# Mutating an antibody Fv against a cyanobacterial Nif11 domain protein

The starting design was an antibody Fv set against a helical stretch of a Nif11 domain-containing protein from Cyanophyceae. None of these binders was made or assayed, so every structure and binding effect is a computed prediction.

Target: MASLFDQNFRYTDRARAIFKELQRNLHPIYRELMEEGFSPREITALVTSAAAQTENAAIAEWEEARGSSHNRAESQTTA

Starting design: VH: QVQLQQWGAGLLKPSETLSLTCGVYGESLDSYAWSWVRQPPGKRLEWIGEINSFGMISYHPSLKSRVTISLDMSKNQFSLNLTSVTAADTAVYFCARPSGEGGYGFAPWGQGTLVTVSS VL: DIQMTQSPSFVSASVGDRVTITCRASQGIKTPLAWYQQKPGKAPKLVIYADHNRASGVPSRFSGSGSGTEFTLTISSLQPEDFATYYCQHDDARSSFGQGTKLEIK

Structure prediction before any mutation:
């Protein structure tokens, strides 16, 4: 099972790799938008909102996959 | 315009603790991860570890039991301690920052400090 | 950990020559590779970052390429200031460097 923290509550190697990858993905977004004239704070506001929306969608998907053994009885054709 | 300047003792006896400091001028420590790299005479560069102000700390496995890298935010400095040194720890030690090009590679570097461990 | 192996270890070449240095990763890498030039008594200088991008102030005669396990640094027409040792670097949660390639004047 993947974990962000080890038994001593320090970030795992995997967590550090993910952090570095995310930073590298964000850098060109910040650079391009700053060249268009957006401030770093404006860009961060959008990134934060986009991440929150992505989390909301991902939670639903995550919970469905973990509950997928639950029987689904309803399917109805009405056309 | 960012400059890294390093200092510390360069001559040690076996079993002593290596202690180096890197001062960061022209930007804040909370903008990057900060690294130590060493180069034994005539050999390859060897990454020691890195630290950032968000709790991310990483050390080379071969050094993990002996190494500590620390930040001092109030002085805008970071440090390297390596305990129980031997002749194998003789090297030029560099501090380094990830590049401003998305953190790919290291630039700038400190000027380097030769640390010699003698008997 | 991923080991980086450079070849050749040593190149003897003349001004104006084309030189290619290879760096091989022990397993495929997703994180981009960097190249450094180092002269005696000096810190390494970043030449190429993210596989093929030249660092600021690096002449256009330097180029990088490759992916996966094999990467190259090419100097298209050697200049006197290019004689140095070159290192590749893989940078992920941990960094690892190649053993270096010394480029000397013939």
């Amino acid at each position: 099972m993947a974990s962000l923290f080890d038994q001593n509550f320090r970030y795992t190697d995997r967590a550090r790799a993910i952090f570095k990858e995310l930073q590298r993905n964000l850098h060109p977004i910040y650079r391009e938008l700053m060249e268009e004239g957006f401030s770093p704070r404006e860009i961060t506001a959008l990134v934060t909102s986009a991440a929150a929306q992505t989390e909301n969608a991902a939670i639903a998907e995550w919970e469905e996959a973990r509950g997928s053994s639950h029987n689904r009885a309803e399917s109805q054709t009405t056309a | 315009q960012v400059q890294l300047q390093q200092w510390g003792a360069g001559l040690l006896k076996p079993s002593e603790t290596l202690s180096l400091t890197c001062g960061v001028y022209g930007e804040s420590l909370d903008s990057y991860a900060w690294s130590w790299v060493r180069q034994p005479p005539g050999k390859r560069l060897e990454w020691i570890g890195e630290i950032n102000s968000f709790g991310m700390i990483s050390y080379h496995p071969s050094l993990k039991s002996r190494v500590t890298i620390s930040l001092d935010m109030s002085k805008n400095q970071f440090s390297l301690n390596l305990t129980s040194v031997t002749a194998a720890d003789t090297a030029v030690y560099f501090c380094a920052r990830p590049s401003g090009e998305g953190g790919y590679g290291f630039a700038p570097w400190g000027q380097g400090t030769l640390v010699t461990v003698s008997s | 950990d991923i080991q980086m192996t450079q070849s050749p270890s040593f190149v003897s070449a003349s001004v104006g020559d084309r030189v290619t240095i290879t760096c091989r990763a022990s397993q495929g890498i997703k994180t981009p590779l960097a190249w450094y030039q180092q002269k005696p008594g000096k810190a390494p200088k970043l030449v190429i970052y993210a596989d093929h991008n030249r660092a600021s102030g690096v002449p256009s005669r330097f180029s990088g390429s490759g992916s996966g396990t094999e990467f190259t640094l090419t100097i298209s027409s050697l200049q006197p200031e290019d004689f140095a040792t070159y290192y590749c670097q893989h940078d992920d949660a941990r960094s690892s460097f190649g053993q270096g390639t010394k480029l000397e004047i013939k």

Numbering is sequential along each chain. Antibody residues are marked heavy or light, and all others are the target's.

In CDR-H2, heavy Met56 lay against Tyr11, Arg16 and Phe19, while heavy Glu50 paired with Lys20. CDR-H3 ran past Arg24, His27 and Arg31. In CDR-L3, light Asp91 formed salt bridges with Lys20 and Arg24, and light Arg94 with Asp13.

## 1. Light Pro32→Asp

This CDR-L1 proline only grazed Arg24. The mutation was predicted to leave binding about the same and was not kept. The aspartate also just grazed Arg24, forming no salt bridge, and heavy Glu50 lost its pairing with Lys20.

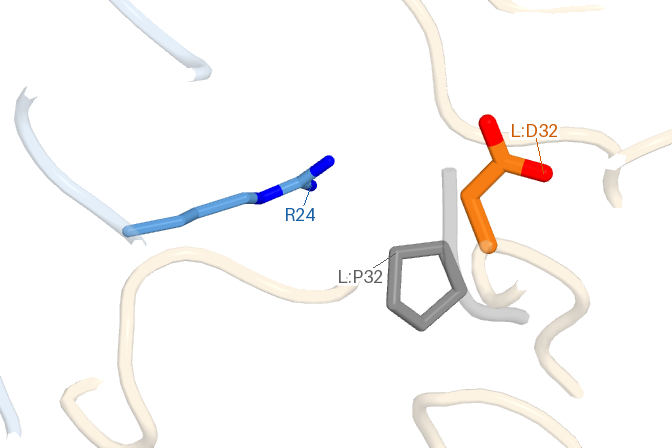
Light Pro32→Asp beside Arg24, with the old side chain gray, the new one orange and target residues blue. Throughout, dashed lines are the polar contacts of just the one model drawn; the text counts only contacts that most of the models share.

## 2. Heavy Ile57→Leu and Gly102→Ala

Heavy Ile57 hydrogen-bonded to Arg16 through the backbone, and heavy Gly102 brushed Arg24 and His27. The pair was predicted to impair binding and was dropped. The mutant could not be placed reliably on the target, leaving the cause open.

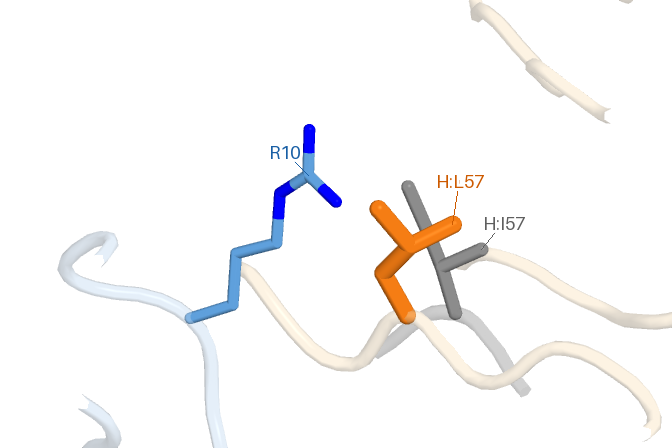
Heavy Ile57→Leu with target Arg10.

## 3. Heavy Ser58→Asp

The serine rested against Arg16. This mutant was predicted to bind more weakly and was discarded. Its position on the target was uncertain, but the new negative charge may have been unwelcome near Asp13.

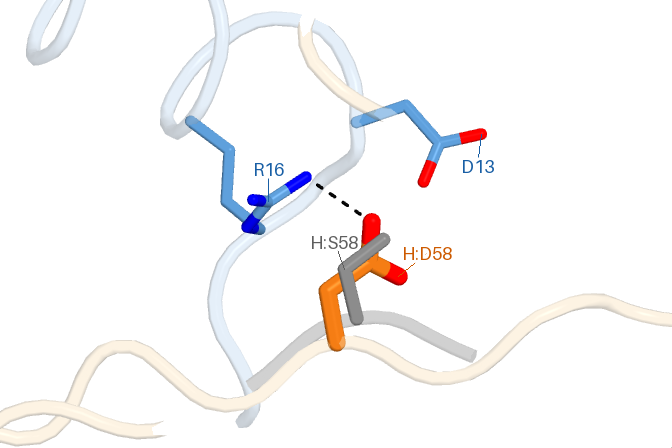
Heavy Ser58→Asp with target Asp13 and Arg16.

## 4. Heavy Ser58→Ala

Here the same serine beside Arg16 lost its hydroxyl. That was predicted to improve binding, and the mutant became the working design. Alanine kept the contact, although light Arg94 now sat near the similarly charged Arg16. A small nonpolar group probably suits this spot because it can lie along arginine's hydrocarbon stem without burying a polar atom.

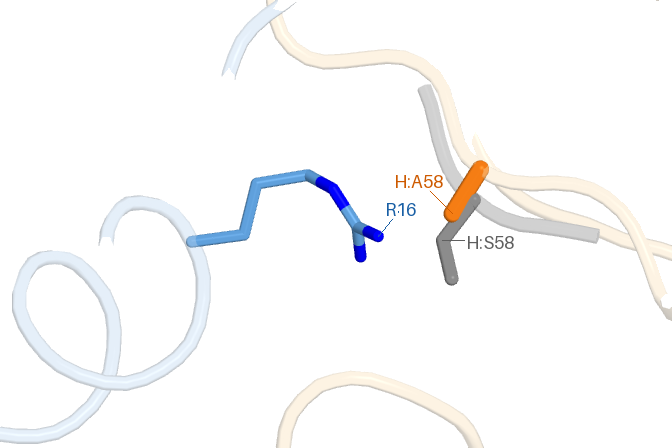
Heavy Ser58→Ala with target Arg16.

## 5. Heavy Met56→Phe

The methionine nestled among Tyr11, Arg16 and Phe19. Phenylalanine was predicted to diminish binding, so methionine stayed. The ring added Ala15 to those partners, heavy Glu50 gained a salt bridge to Arg16, and light Arg94 moved away from Arg16. These apparent gains do not explain the result, though a rigid ring may fit less comfortably than a flexible chain.

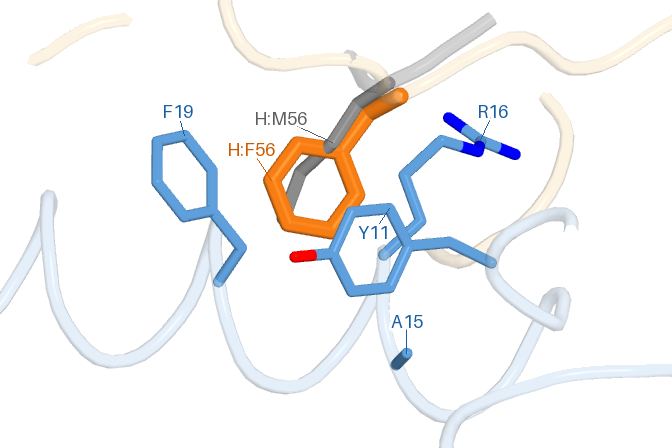
Heavy Met56→Phe with target Tyr11, Ala15, Arg16 and Phe19.

## 6. Heavy Gly102→Asp and Gly103→Gln

Heavy Gly102 skimmed Arg24 and His27, while heavy Gly103 made a backbone hydrogen bond to Arg24. Predicted binding was essentially unchanged, and neither mutation was kept. The aspartate paired with Arg31, and the glutamine kept the backbone bond, hydrogen-bonded to Gln23 and leaned on His27. Such polar contacts may only have repaid the cost of displacing water.

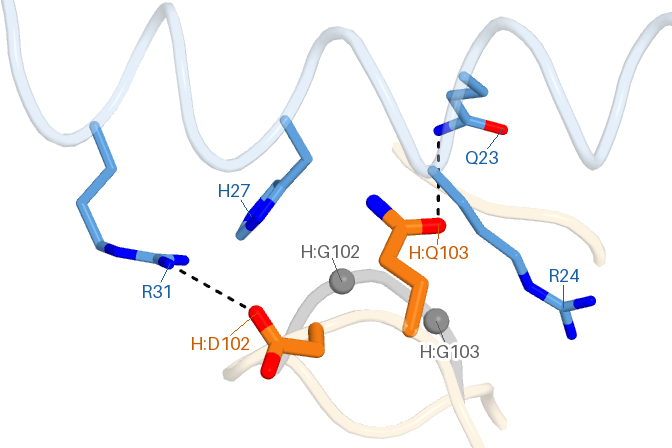
Heavy Gly102→Asp and Gly103→Gln with target Gln23, Arg24, His27 and Arg31.

## 7. Heavy Gly103→Phe

The glycine offered only its backbone bond to Arg24. With phenylalanine, the Fv was predicted to bind more tightly, making this the working design. The bond survived and the ring settled against Gln23 and His27, probably covering helix surface that glycine had left bare.

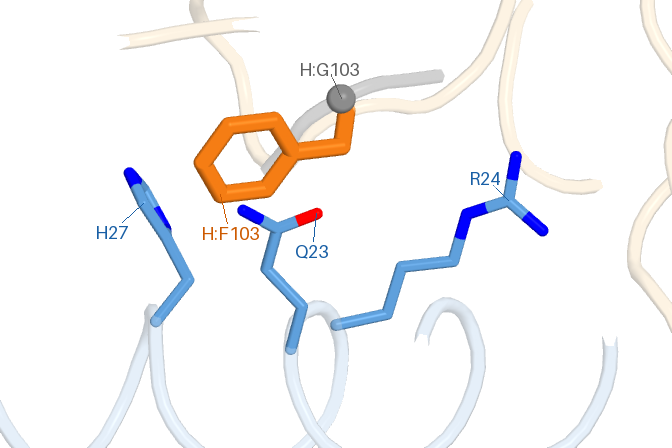
Heavy Gly103→Phe with target Gln23, Arg24 and His27.

## 8. Heavy Ser99→Gly, light Pro32→Ser and light Asp92→Thr

In the working design, heavy Ser99 and light Pro32 had no consistent target contact, and light Asp92 made a backbone hydrogen bond to Lys20. Together the mutations were predicted to boost binding, and all were carried forward.

The threonine kept that bond, the serine grazed Arg24, and the glycine stayed clear. Light Ala93 gained contact with Ala17 and light Arg94 with Asp13, while heavy Gly100 lost a backbone bond to Arg31. The loops may have seated better, but no single mutation can be credited.

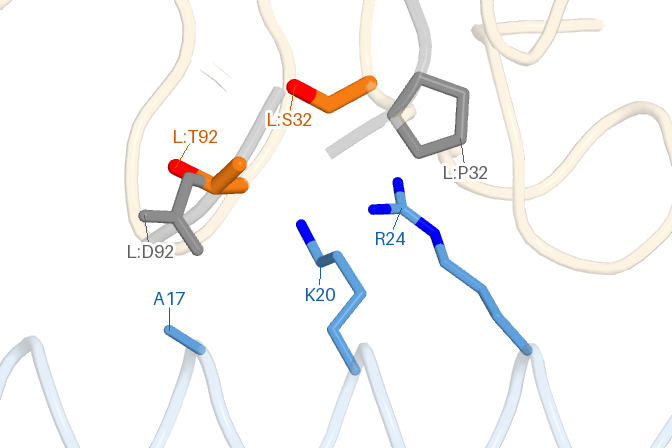
Light Asp92→Thr and Pro32→Ser with target Ala17, Lys20 and Arg24.

## 9. Heavy Phe103→Val

The ring lay across Gln23 and His27. Valine was predicted to impair binding and was rejected. It touched both residues plus Arg24 and kept the backbone bond, but light Arg94 no longer pressed against Asp13. A short, branched group probably covers this surface less well.

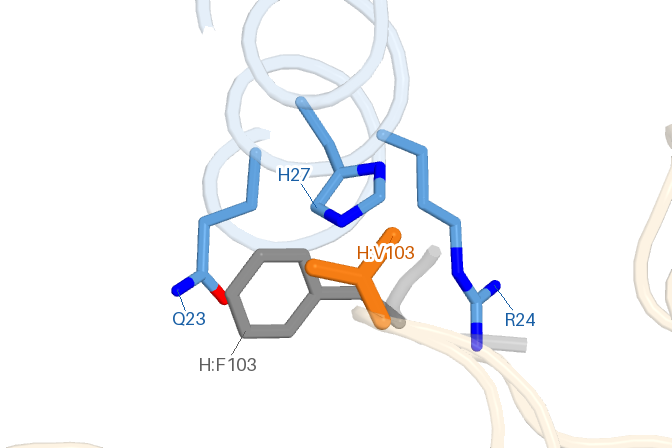
Heavy Phe103→Val with target Gln23, Arg24 and His27.

## 10. Heavy Met56→Tyr

Methionine still occupied the patch formed by Tyr11, Arg16 and Phe19. The mutant was predicted to bind far more weakly and was set aside. No trustworthy pose emerged, but together with phenylalanine, the result suggests that this site tolerates rings poorly.

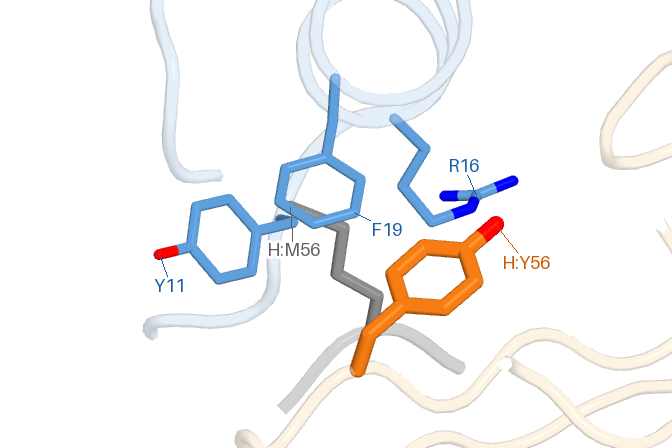
Heavy Met56→Tyr laid onto the earlier design's pose, with target Tyr11, Arg16 and Phe19.

## 11. Heavy Phe103→Leu

This mutation again replaced the ring against Gln23 and His27. It was predicted to diminish binding sharply, so phenylalanine remained. Leucine touched the same residues as valine and kept the backbone bond, so the contacts do not explain the size of the loss. A flat aromatic face may matter more here than hydrophobicity alone.

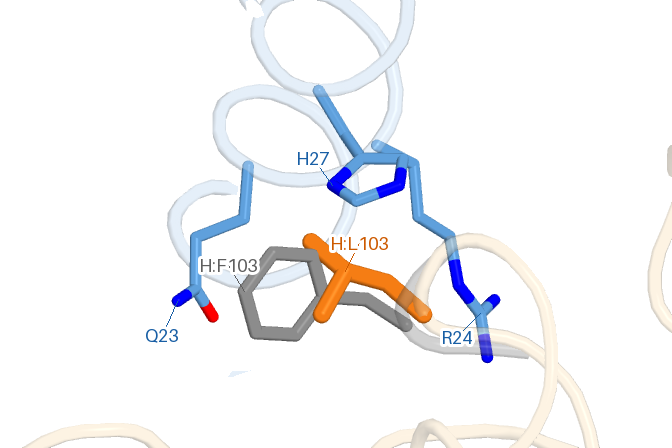
Heavy Phe103→Leu with target Gln23, Arg24 and His27.

## 12. Heavy Gly102→Leu, Phe103→Ala and Tyr104→His

Heavy Gly102 brushed Arg24 and His27, heavy Phe103 covered Gln23 and His27, and heavy Tyr104 leaned on Arg24. The combination was predicted to bind more weakly and was dropped.

Leucine reached His27 and Arg31, alanine touched Gln23, Arg24 and His27, and histidine stayed on Arg24. Light Ala93 and light Arg94 lost their packing with Ala17 and Asp13, respectively. Removing the phenylalanine plausibly contributed, though its share cannot be separated.

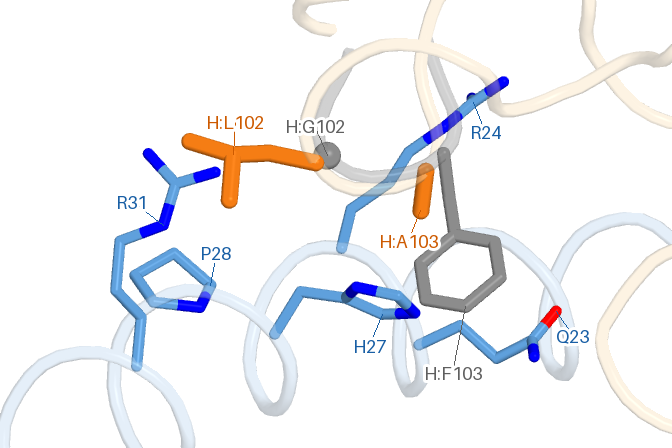
Heavy Gly102→Leu and Phe103→Ala with target Gln23, Arg24, His27, Pro28 and Arg31.

## 13. Heavy Ser31→Ile, heavy Ile57→Leu and light Ser32→Asp

Heavy Ser31 had no lasting target contact, heavy Ile57 now only skimmed Arg16, and light Ser32 grazed Arg24. These mutations were predicted to impair binding, and none was kept.

The isoleucine stayed clear, the leucine brushed Arg10 and Arg16, and the aspartate paired with Arg24. However, light Asp91 and light Thr92 both lost their bonds to Lys20, and light Ala93 shifted from Asp13 to Arg16. Loosening CDR-L3 may have outweighed the new salt bridge.

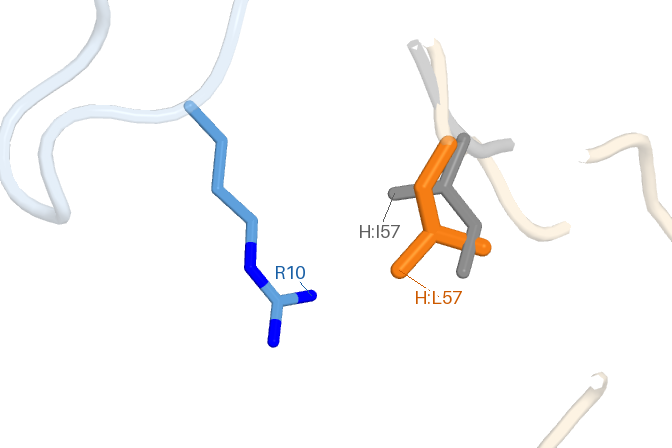
Heavy Ile57→Leu with target Arg10.

## 14. Heavy Tyr104→Phe

The tyrosine lay against Arg24. Removing its hydroxyl was predicted to diminish binding, so tyrosine was retained. The ring still met Arg24, but CDR-L3 shifted as in the previous mutant and lost the same bonds to Lys20. The hydroxyl may help position that loop indirectly.

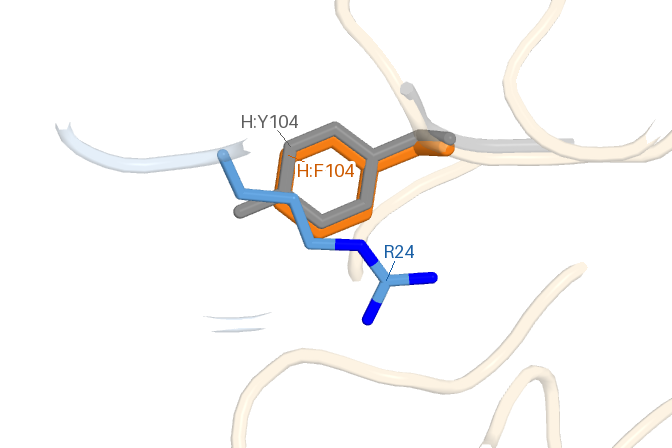
Heavy Tyr104→Phe with target Arg24.

## 15. Heavy Met56→Ile, heavy Phe103→Leu and light Thr92→Ser

The methionine touched Tyr11, Arg16 and Phe19, the phenylalanine covered Gln23 and His27, and the threonine made a backbone bond to Lys20. Far weaker binding was predicted, and the mutant was discarded. Its placement was unreliable. The leucine had been very costly alone, so little can be inferred about the other mutations.

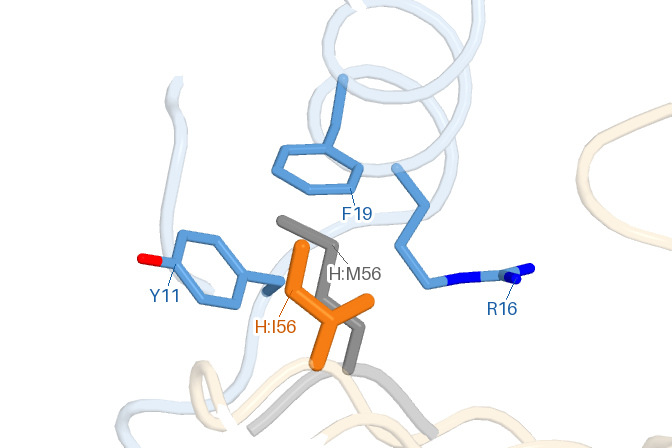
Heavy Met56→Ile with target Tyr11, Arg16 and Phe19.

## 16. Heavy Phe103→Tyr and light Thr92→Glu

The phenylalanine sat on Gln23 and His27, and the threonine bonded to Lys20 through the backbone. This pair was predicted to improve binding and became the working design. Both new residues preserved the old contacts, while light Ala93 left Ala17. No new bond explains the gain, although tyrosine retained the aromatic face and glutamate may have complemented the basic helix.

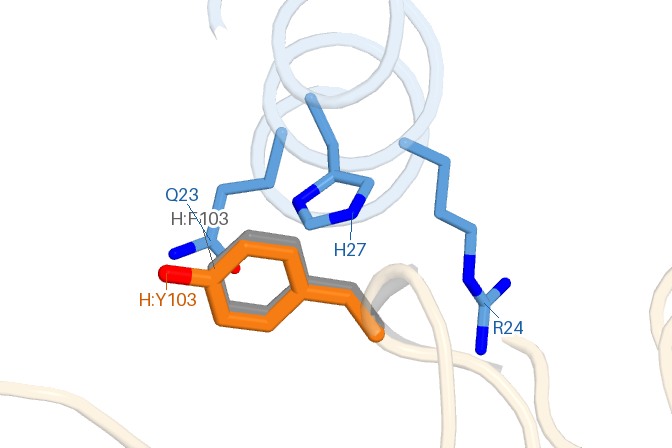
Heavy Phe103→Tyr with target Gln23, Arg24 and His27.

## 17. Heavy Ile57→Tyr, Tyr103→Asp and Tyr104→Leu

Heavy Ile57 skimmed Arg16, heavy Tyr103 covered Gln23 and His27 with a backbone bond to Arg24, and heavy Tyr104 rested on Arg24. The mutant was predicted to bind much more weakly and was rejected.

The new tyrosine lay against Arg10 and hydrogen-bonded to it, and leucine still touched Arg24, but aspartate kept only His27. Light Asp91 lost its bonds to Arg24, and heavy Ala58 left Arg16. The weakened hold around Arg24 was a likely cause.

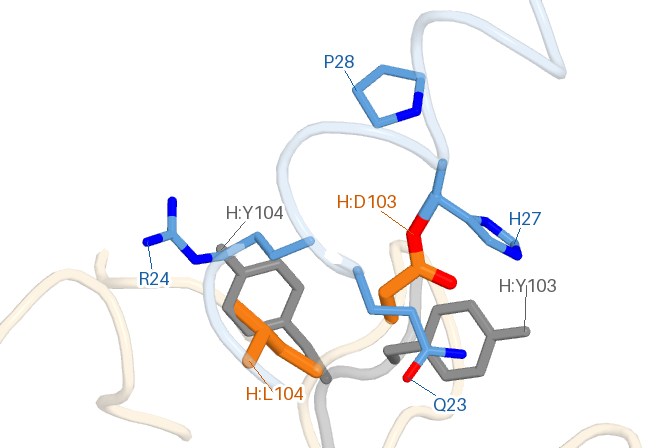
Heavy Tyr103→Asp and Tyr104→Leu with target Gln23, Arg24, His27 and Pro28.

## What this target wants from a binder

Mutant 16 was the best overall, with a confidently modelled interface, and was predicted to bind far more tightly than the start. It carried heavy Ser58→Ala, Ser99→Gly and Gly103→Tyr, plus light Pro32→Ser and Asp92→Glu.

Final design: VH: QVQLQQWGAGLLKPSETLSLTCGVYGESLDSYAWSWVRQPPGKRLEWIGEINSFGMIAYHPSLKSRVTISLDMSKNQFSLNLTSVTAADTAVYFCARPGGEGYYGFAPWGQGTLVTVSS VL: DIQMTQSPSFVSASVGDRVTITCRASQGIKTSLAWYQQKPGKAPKLVIYADHNRASGVPSRFSGSGSGTEFTLTISSLQPEDFATYYCQHDEARSSFGQGTKLEIK

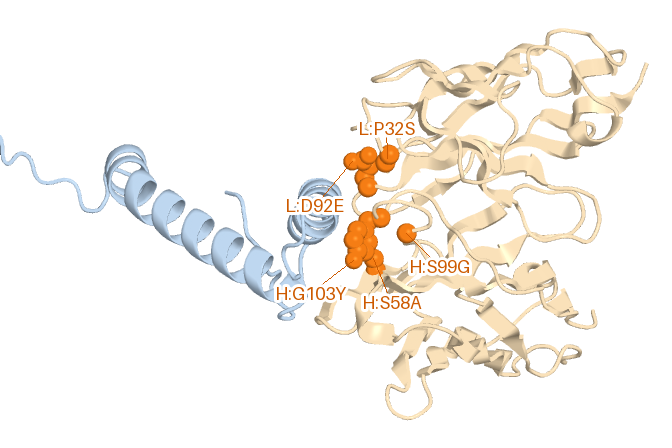
The final complex, with the target pale blue, the binder pale orange and side chains that differ from the start as orange spheres.

The predictions favor a flexible methionine at heavy 56 against Tyr11, Arg16 and Phe19, and a small nonpolar residue at heavy 58 beside Arg16. They favor an aromatic ring at heavy 103 over Gln23 and His27, and tyrosine at heavy 104 against Arg24. The best design also preserved the salt bridges from heavy Glu50 to Lys20, light Asp91 to Lys20 and Arg24, and light Arg94 to Asp13. Light 92 bonded through the backbone and accepted several side chains.

The predictions argue against rings at heavy 56, aspartate at heavy 58, branched aliphatic residues at heavy 103, and changes that pull CDR-L3 off Lys20 or Arg24. Although this surface is rich in basic residues, a new salt bridge was not enough to improve predicted binding.